Side-chain changes in a minibinder against a Carnobacterium cupin

The target was a cupin family protein from Carnobacterium, or possibly one domain of it: MKYFVKTEDVETQGFSWGTLQWLNEPQVTGSKVMVTGVVNLFPGEGHQRHNHEGCEEVLYVLKGTGVQSLELDTGKVEKEIEAGELIRIPAGVYHSTINNGKDPLEILAIYHYSGPEIAMKNDPDCQITAPQKN

The starting design was an 82-residue minibinder: NEAELRREKKKELFKAMQEYLKKAGVNSTQLIIRAFMLMAKYWKKIRKVYRKHGIGSPEAKKAAEKLKEEMLRELEELVRSQ

Structure prediction before any mutation:
């Protein structure tokens, strides 16, 4: 089990819309609760409308720009997001994150519970490139 | 059946990319991310070819092979420019 993790230490999960590196998850750090990953959304792509029942999510934009939606009880909110911005997504709230820029949109994603990392790895379109040690 | 064949063809494109990254000794996560981005770009083009001609057609096979070659050439340029 690791307590100090660099992005280079983990596999890259690739999709048509982006990449994921799960830095904090049971198989990497032995985490029993929280899961943390780095997401890169390709220009013009995004993570379409979805939710996570029982799982709060926090996003922090590391680099790039995008549009974040949240379907709150008070109505749908859409906001342009940029580096340095945090988004709190309450459990069960439908949301989407779209890269409207010309460069990858890089996001730190934090999930309250394990599950998202497993679902993404089991996606039939997931292509995995393991880290190369030299 | 067609969905299964599409997945197989996507895996073939991924293998070509991965073999190149290995041959070129690419260790950088940033270059790997850019390689996936490039593959996604070319996979979109290949899917258009499959929609136009049918995935099993000689026209689609020839056009998809050309697109794979273009992807690998762009990938080589990307790696060389780093």
């Amino acid at each position: 089990m690791k307590y100090f993790v660099k992005t280079e230490d983990v596999e890259t999960q690739g999709f048509s819309w982006g990449t994921l590196q799960w830095l904090n998850e049971p198989q990497v750090t032995g985490s029993k609760v929280m899961v943390t990953g780095v997401v890169n959304l390709f220009p013009g792509e995004g993570h379409q409308r979805h939710n996570h029942e029982g799982c709060e999510e926090v996003l922090y934009v590391l680099k790039g720009t995008g549009v974040q939606s949240l379907e709150l009880d008070t109505g749908k909110v859409e906001k342009e997001i940029e580096a340095g911005e945090l988004i709190r997504i309450p459990a069960g709230v439908y949301h989407s994150t779209i890269n409207n820029g010309k460069d990858p949109l890089e996001i730190l994603a934090i999930y309250h519970y394990s599950g998202p990392e497993i679902a993404m790895k089991n996606d039939p379109d997931c292509q995995i490139t393991a880290p190369q040690k030299n | 059946n067609e969905a299964e064949l599409r997945r197989e063809k996507k895996k073939e494109l991924f293998k070509a990319m991965q073999e190149y990254l290995k041959k070129a000794g690419v260790n950088s996560t940033q270059l790997i991310i850019r390689a996936f981005m490039l593959m996604a770009k070319y996979w979109k083009k290949i899917r258009k070819v499959y929609r136009k001609h049918g995935i099993g057609s000689p026209e689609a096979k020839k056009a998809a092979e050309k697109l794979k070659e273009e992807m690998l050439r762009e990938l080589e340029e990307l790696v060389r420019s780093q």

The site centred on a strand surface and its adjoining loops. The binder's second helix lay across it, from target T7 past T12, T19 and N40 to F42 and P43, ending in a salt bridge between binder K44 and target E45. The first helix and the following loop ran beside the target's C-terminal stretch, near Q127 and Q132. All structures and outcomes described here came from computation, not experiment. Each step modified the working design, the best one so far, and was compared with it.

The first mutation was F to Y at position 36, where the second helix pressed a ring against target T12, G14, T19, Q127 and T129. By the model's reckoning, the variant bound about as well as the working design, which was retained. The tyrosine kept most of the packing, reached target F42 and hydrogen-bonded to T129 and the Q127 backbone. These bonds may only have repaid the cost of taking a hydroxyl out of water.

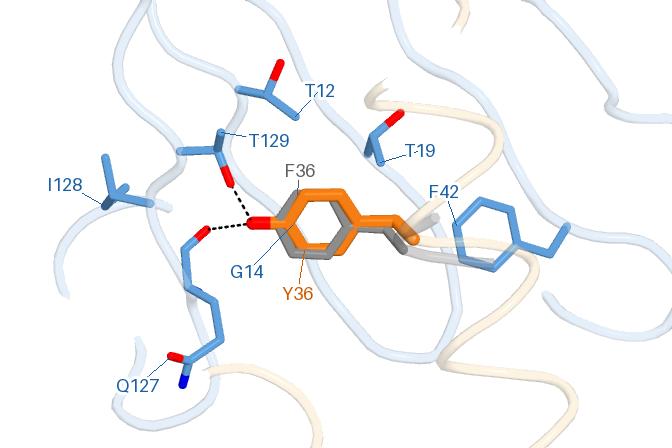
F to Y at position 36 beside target T12, G14, T19, Q127 and T129, with the old side chain gray, the new one orange and target residues blue. Dashes in these pictures mark polar contacts in a single prediction; a bond that most other predictions lack is treated as absent in the text.

The next step combined I to N at position 32 with M to V at position 37. The isoleucine had rested on target T12 and T129, the methionine on F42, P43 and P104. Recognition was predicted to deteriorate sharply, and the pair was dropped. No reliable complex emerged. Lost nonpolar packing or the poor helix-forming tendencies of asparagine and valine could have been responsible.

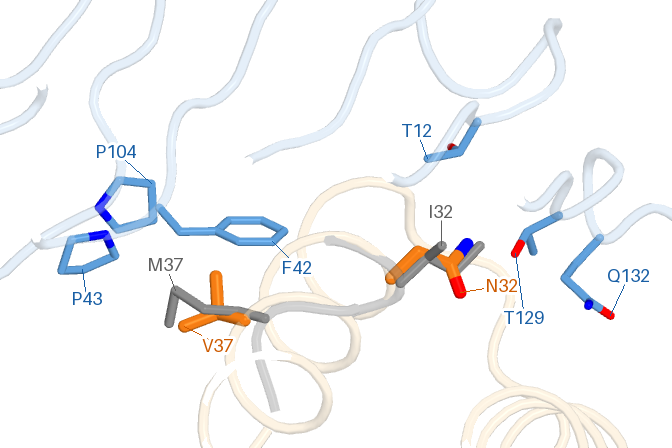
I to N at position 32 and M to V at position 37, with target T12, F42, P43, P104 and T129.

L to S at position 21, in the first helix, came with V to E at position 26, in the loop. Both original residues only grazed target Q132. The binder bearing them underperformed the working design in the prediction and was set aside. Neither new residue held a steady target contact. The hydrophobic originals may have supported the binder's own fold.

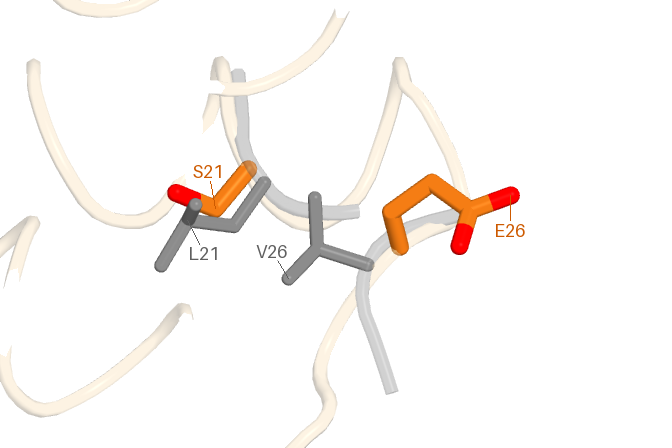
L to S at position 21 and V to E at position 26, with no target residue near enough to draw.

I to S at position 33 was paired with A to F at position 40, both in the second helix. The isoleucine had touched target T19 and N40, the alanine S16 and F42. The model judged this a far weaker binder, and it was discarded. The serine hydrogen-bonded to target T19 but left N40, while the phenylalanine met F15 and S16 and left F42. Shrinking one side chain and enlarging another plausibly unseated the helix.

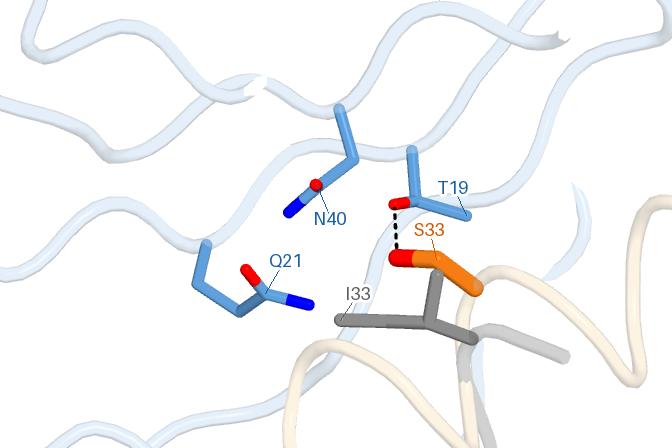
I to S at position 33, with target T19, Q21 and N40.

I to V at position 33 then changed that contact with target T19 and N40 on its own. Recognition was expected to continue essentially unaltered, so isoleucine stayed. Valine retained target N40 and lost T19, suggesting that a compact branched side chain was sufficient.

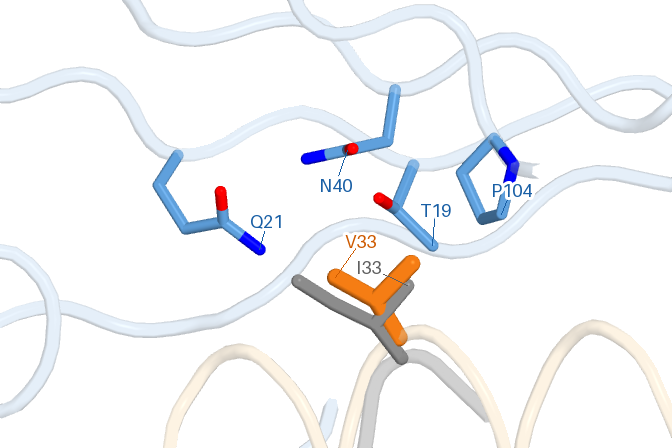
I to V at position 33, with target T19, Q21, N40 and P104.

M to A at position 37 shortened the side chain lying on target F42, P43 and P104. The variant performed like the working design in the model and was not adopted. Alanine touched only F42, so the proline contacts apparently contributed little.

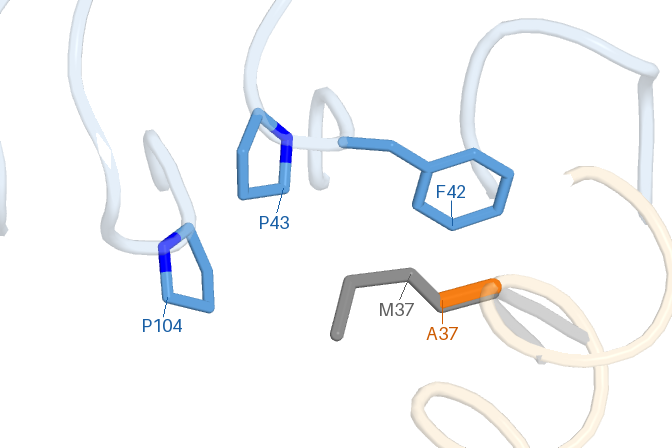
M to A at position 37, with target F42, P43 and P104.

M to F at position 37 was combined with A to L at position 40. Both original residues touched target F42, the methionine also reaching P43 and P104, and the alanine S16. The computed result was a much weaker binder, which was rejected. It could not be placed dependably on the target, perhaps because the added bulk crowded the surface around F42.

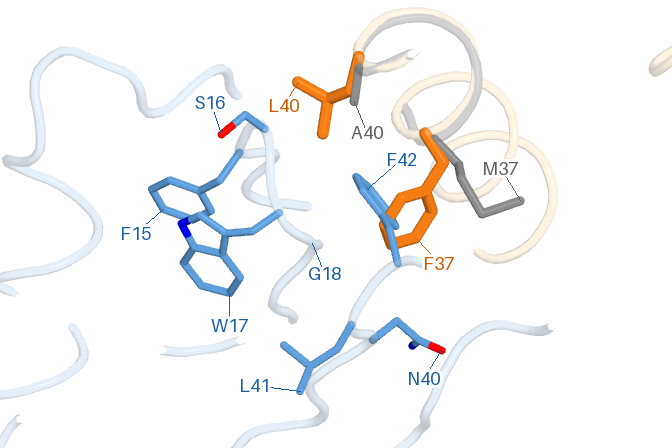
M to F at position 37 and A to L at position 40, overlaid on the earlier design's pose, near target F15, S16, N40 and F42.

I to R at position 33 put a long, charged side chain where isoleucine had met target T19 and N40. Predicted recognition deteriorated, and isoleucine was kept. Arginine still touched target N40, hydrogen-bonded to Q21 and formed a salt bridge with E106, but binder I32 lost target T129. The polar gains evidently did not offset the cost of accommodating it.

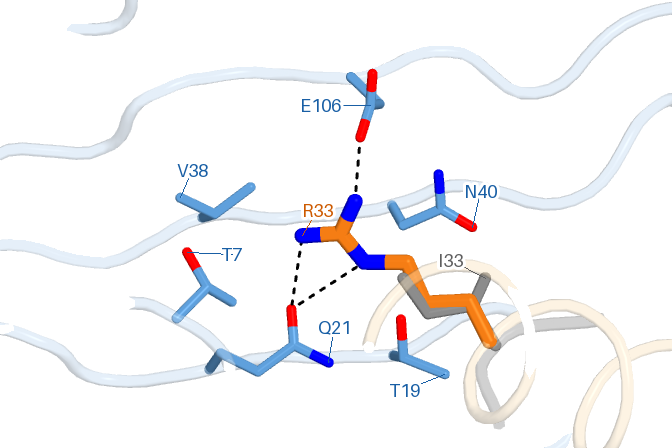
I to R at position 33, with target T19, Q21, N40 and E106.

K to W at position 10, in the first helix, came with N to K at position 27, in the loop. The original lysine had brushed target S16, D125 and Q127, and the asparagine had rested against Q132. The variant outperformed the working design in the model and replaced it. Tryptophan packed on target F15, S16 and Q127 and hydrogen-bonded to the D125 backbone, while the new lysine kept Q132. A broad ring with a hydrogen-bond donor seemed suited to this partly polar patch, although neither mutation was tested alone.

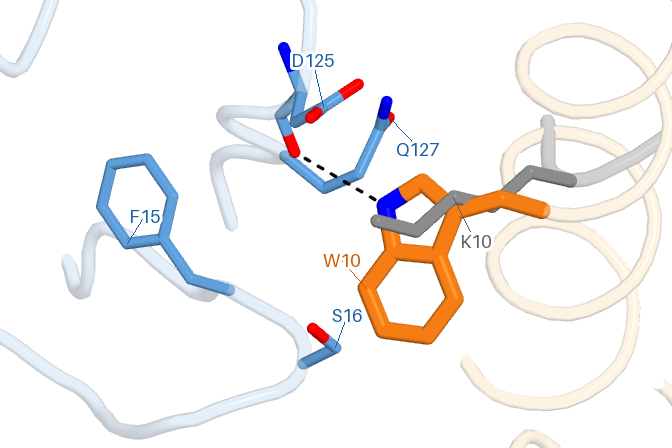
K to W at position 10, with target F15, S16, D125 and Q127.

I to F at position 33 replaced a residue that now touched only target N40. By the model's estimate, the variant was a far weaker binder, and it went no further. The ring also reached target T19, F42 and P104, but binder V26, T29 and F36 lost contacts with target Q132, Q21 and Q127, respectively. Like arginine, it was probably too large to leave its neighbours in place.

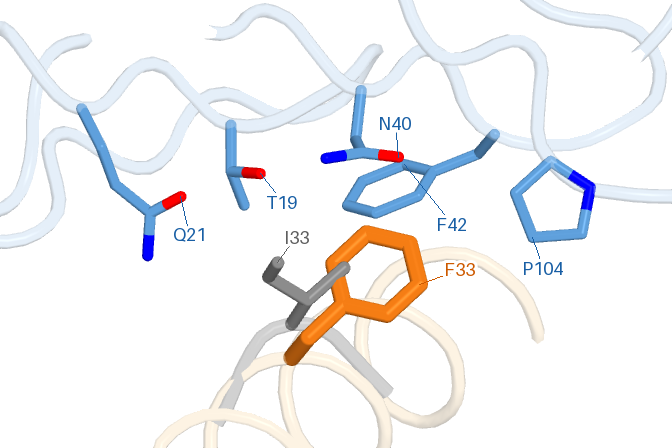
I to F at position 33, with target T19, Q21, N40, F42 and P104.

G to K at position 25 added a side chain to a loop residue that skimmed target Q132. No appreciable change in recognition was predicted, and glycine remained. The lysine likewise only skimmed Q132, as befitted a peripheral position.

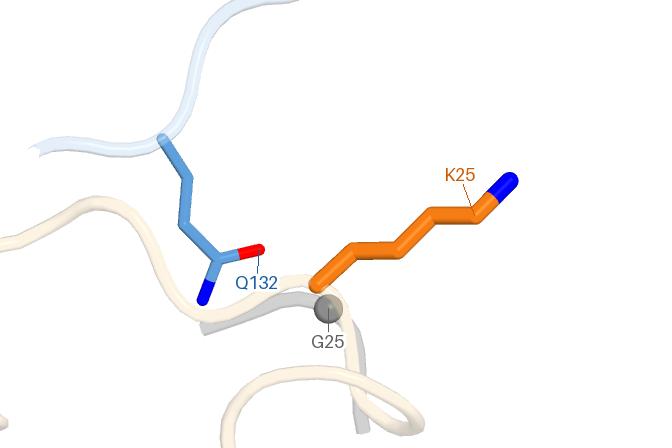
G to K at position 25, with target Q132.

Q to N at position 18 shortened a first-helix side chain in faint contact with target I128 and T129. The binder bearing it outperformed the working design computationally and was carried forward. Asparagine hydrogen-bonded to target T129. Glutamine had made such a bond in some earlier variants, so the shorter, less flexible side chain may simply have held it more readily.

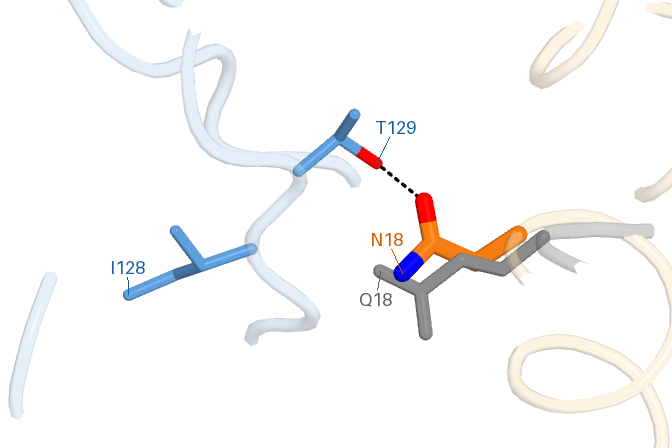
Q to N at position 18, with target I128 and T129.

K to D at position 11 accompanied F to R at position 36. The lysine had lightly touched target P124 and Q127, while the phenylalanine covered T12, G14, T19 and Q127. The model rated the variant a much weaker binder, and it was abandoned. No convincing binding arrangement was found. Burying arginine on an uncharged surface, or bringing aspartate near target D125, could each have been costly.

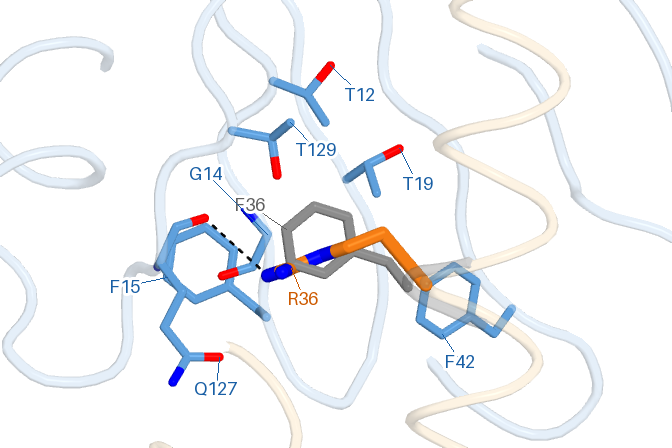
F to R at position 36, with target T12, G14, T19, Q127 and T129.

F to N at position 36 removed the ring from target T12, G14, T19 and Q127. Recognition was predicted to remain about the same, and phenylalanine stayed. Asparagine touched only T19, while binder K11, F14 and N18 gained contacts with target Q127, G14 and the I128 backbone, respectively. The first helix may have compensated, and the ring appeared dispensable.

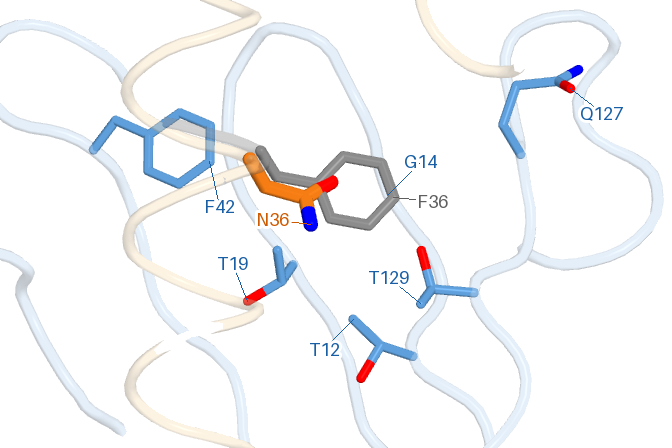
F to N at position 36, with target T12, G14, T19 and Q127.

K to A at position 62 altered a third-helix residue with no lasting target contact. The variant matched the working design in the prediction and was not kept. Alanine also lay away from the interface.

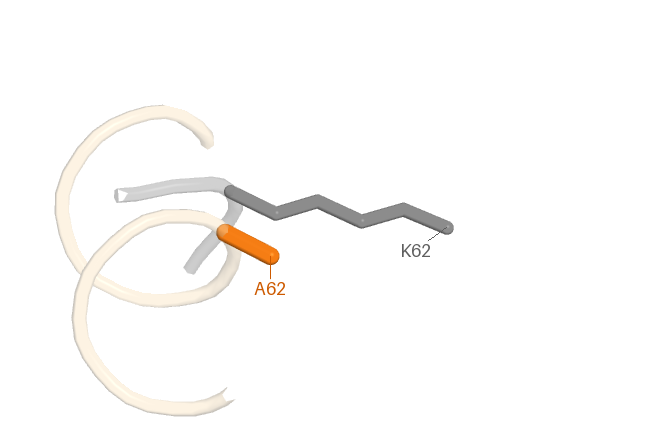
K to A at position 62, with no target residue close enough to show.

A to L at position 40, this time alone, enlarged the residue facing target S16 and F42. In the model it gave a far weaker binder, so alanine was retained. Leucine added a contact with target E45, but binder R7 lost target P124, W10 lost its bond to the D125 backbone, and F36 lost Q127. The bulk probably shifted the whole binder, consistent with both earlier variants that enlarged this position.

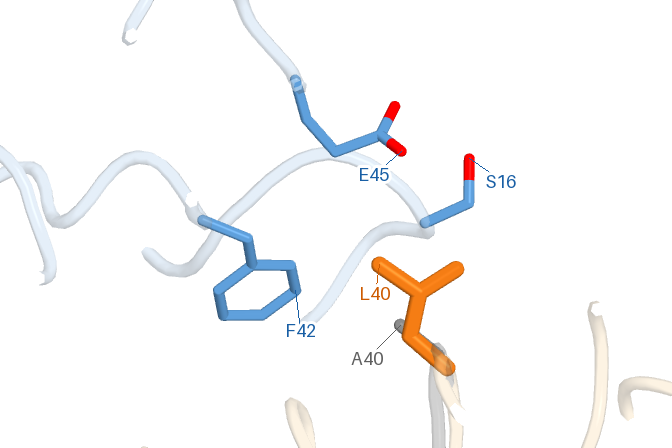
A to L at position 40, with target S16, F42 and E45.

F to H at position 14 exchanged a first-helix ring that lay against target Q127 and I128. Recognition was predicted to improve, and the variant became the working design. Histidine preserved the packing and hydrogen-bonded to target Q127, T129 and the I128 backbone. Its ring nitrogens presumably satisfied polar groups that phenylalanine could only cover.

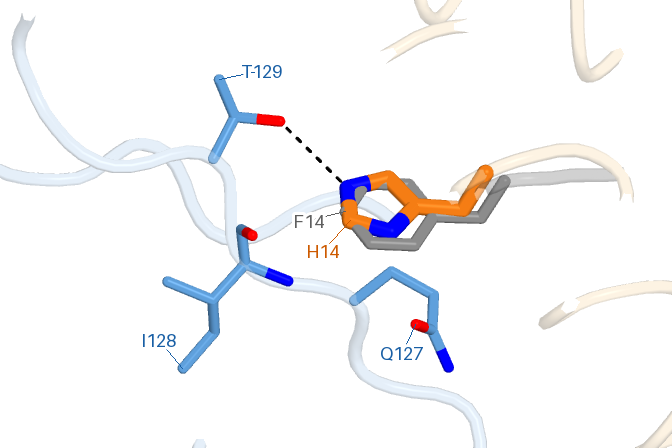
F to H at position 14, with target Q127, I128 and T129.

K to L at position 27 was combined with F to R at position 36. The lysine had packed on target Q132 and N134 and hydrogen-bonded to the latter, while the phenylalanine lay on T12, G14, T19, Q127 and T129. The variant fell far below the working design in the prediction and was rejected. It had no credible placement on the target. Arginine at 36 was again suspect, but the loss of the lysine's hydrogen bonds could also have mattered.

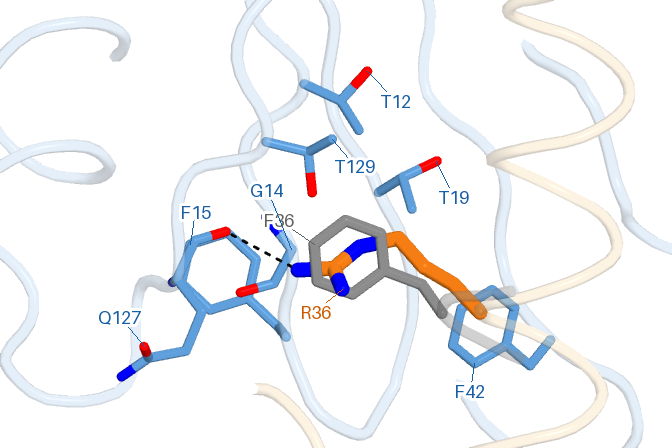
F to R at position 36, with target T12, G14, F15, T19, Q127 and T129.

The best design carried K to W at position 10, F to H at position 14, Q to N at position 18 and N to K at position 27. It was predicted to bind far better than the starting design, through a confidently modelled interface. Its sequence was: NEAELRREKWKELHKAMNEYLKKAGVKSTQLIIRAFMLMAKYWKKIRKVYRKHGIGSPEAKKAAEKLKEEMLRELEELVRSQ

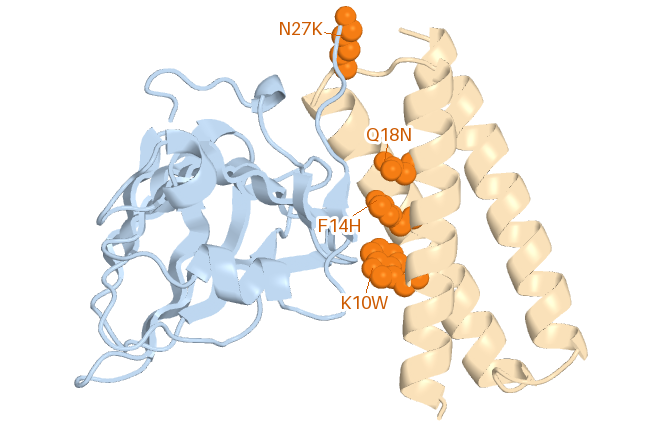
The whole final complex, with the target pale blue, the binder pale orange and side chains that differ from the start as orange spheres.

The predictions favored a binder that met the target's C-terminal stretch with hydrogen bonds as well as packing. Histidine at binder position 14 and asparagine at 18 each helped at the strand from target Q127 to T129. Tryptophan at 10, beside target F15 and D125, and lysine at 27, beside Q132 and N134, helped as a pair.

Along the second helix, the predictions favored close fit over additional contacts. Binder position 40 was best left as alanine, and 33 as isoleucine or valine. Position 37 accepted methionine or alanine, and 36 accepted the uncharged phenylalanine, tyrosine or asparagine. The clearest things to avoid were bulky side chains at 33 and 40. On the less certain evidence of paired mutations, it also seemed prudent to avoid arginine at 36 and to keep the hydrophobic residues at 21, 26 and 32.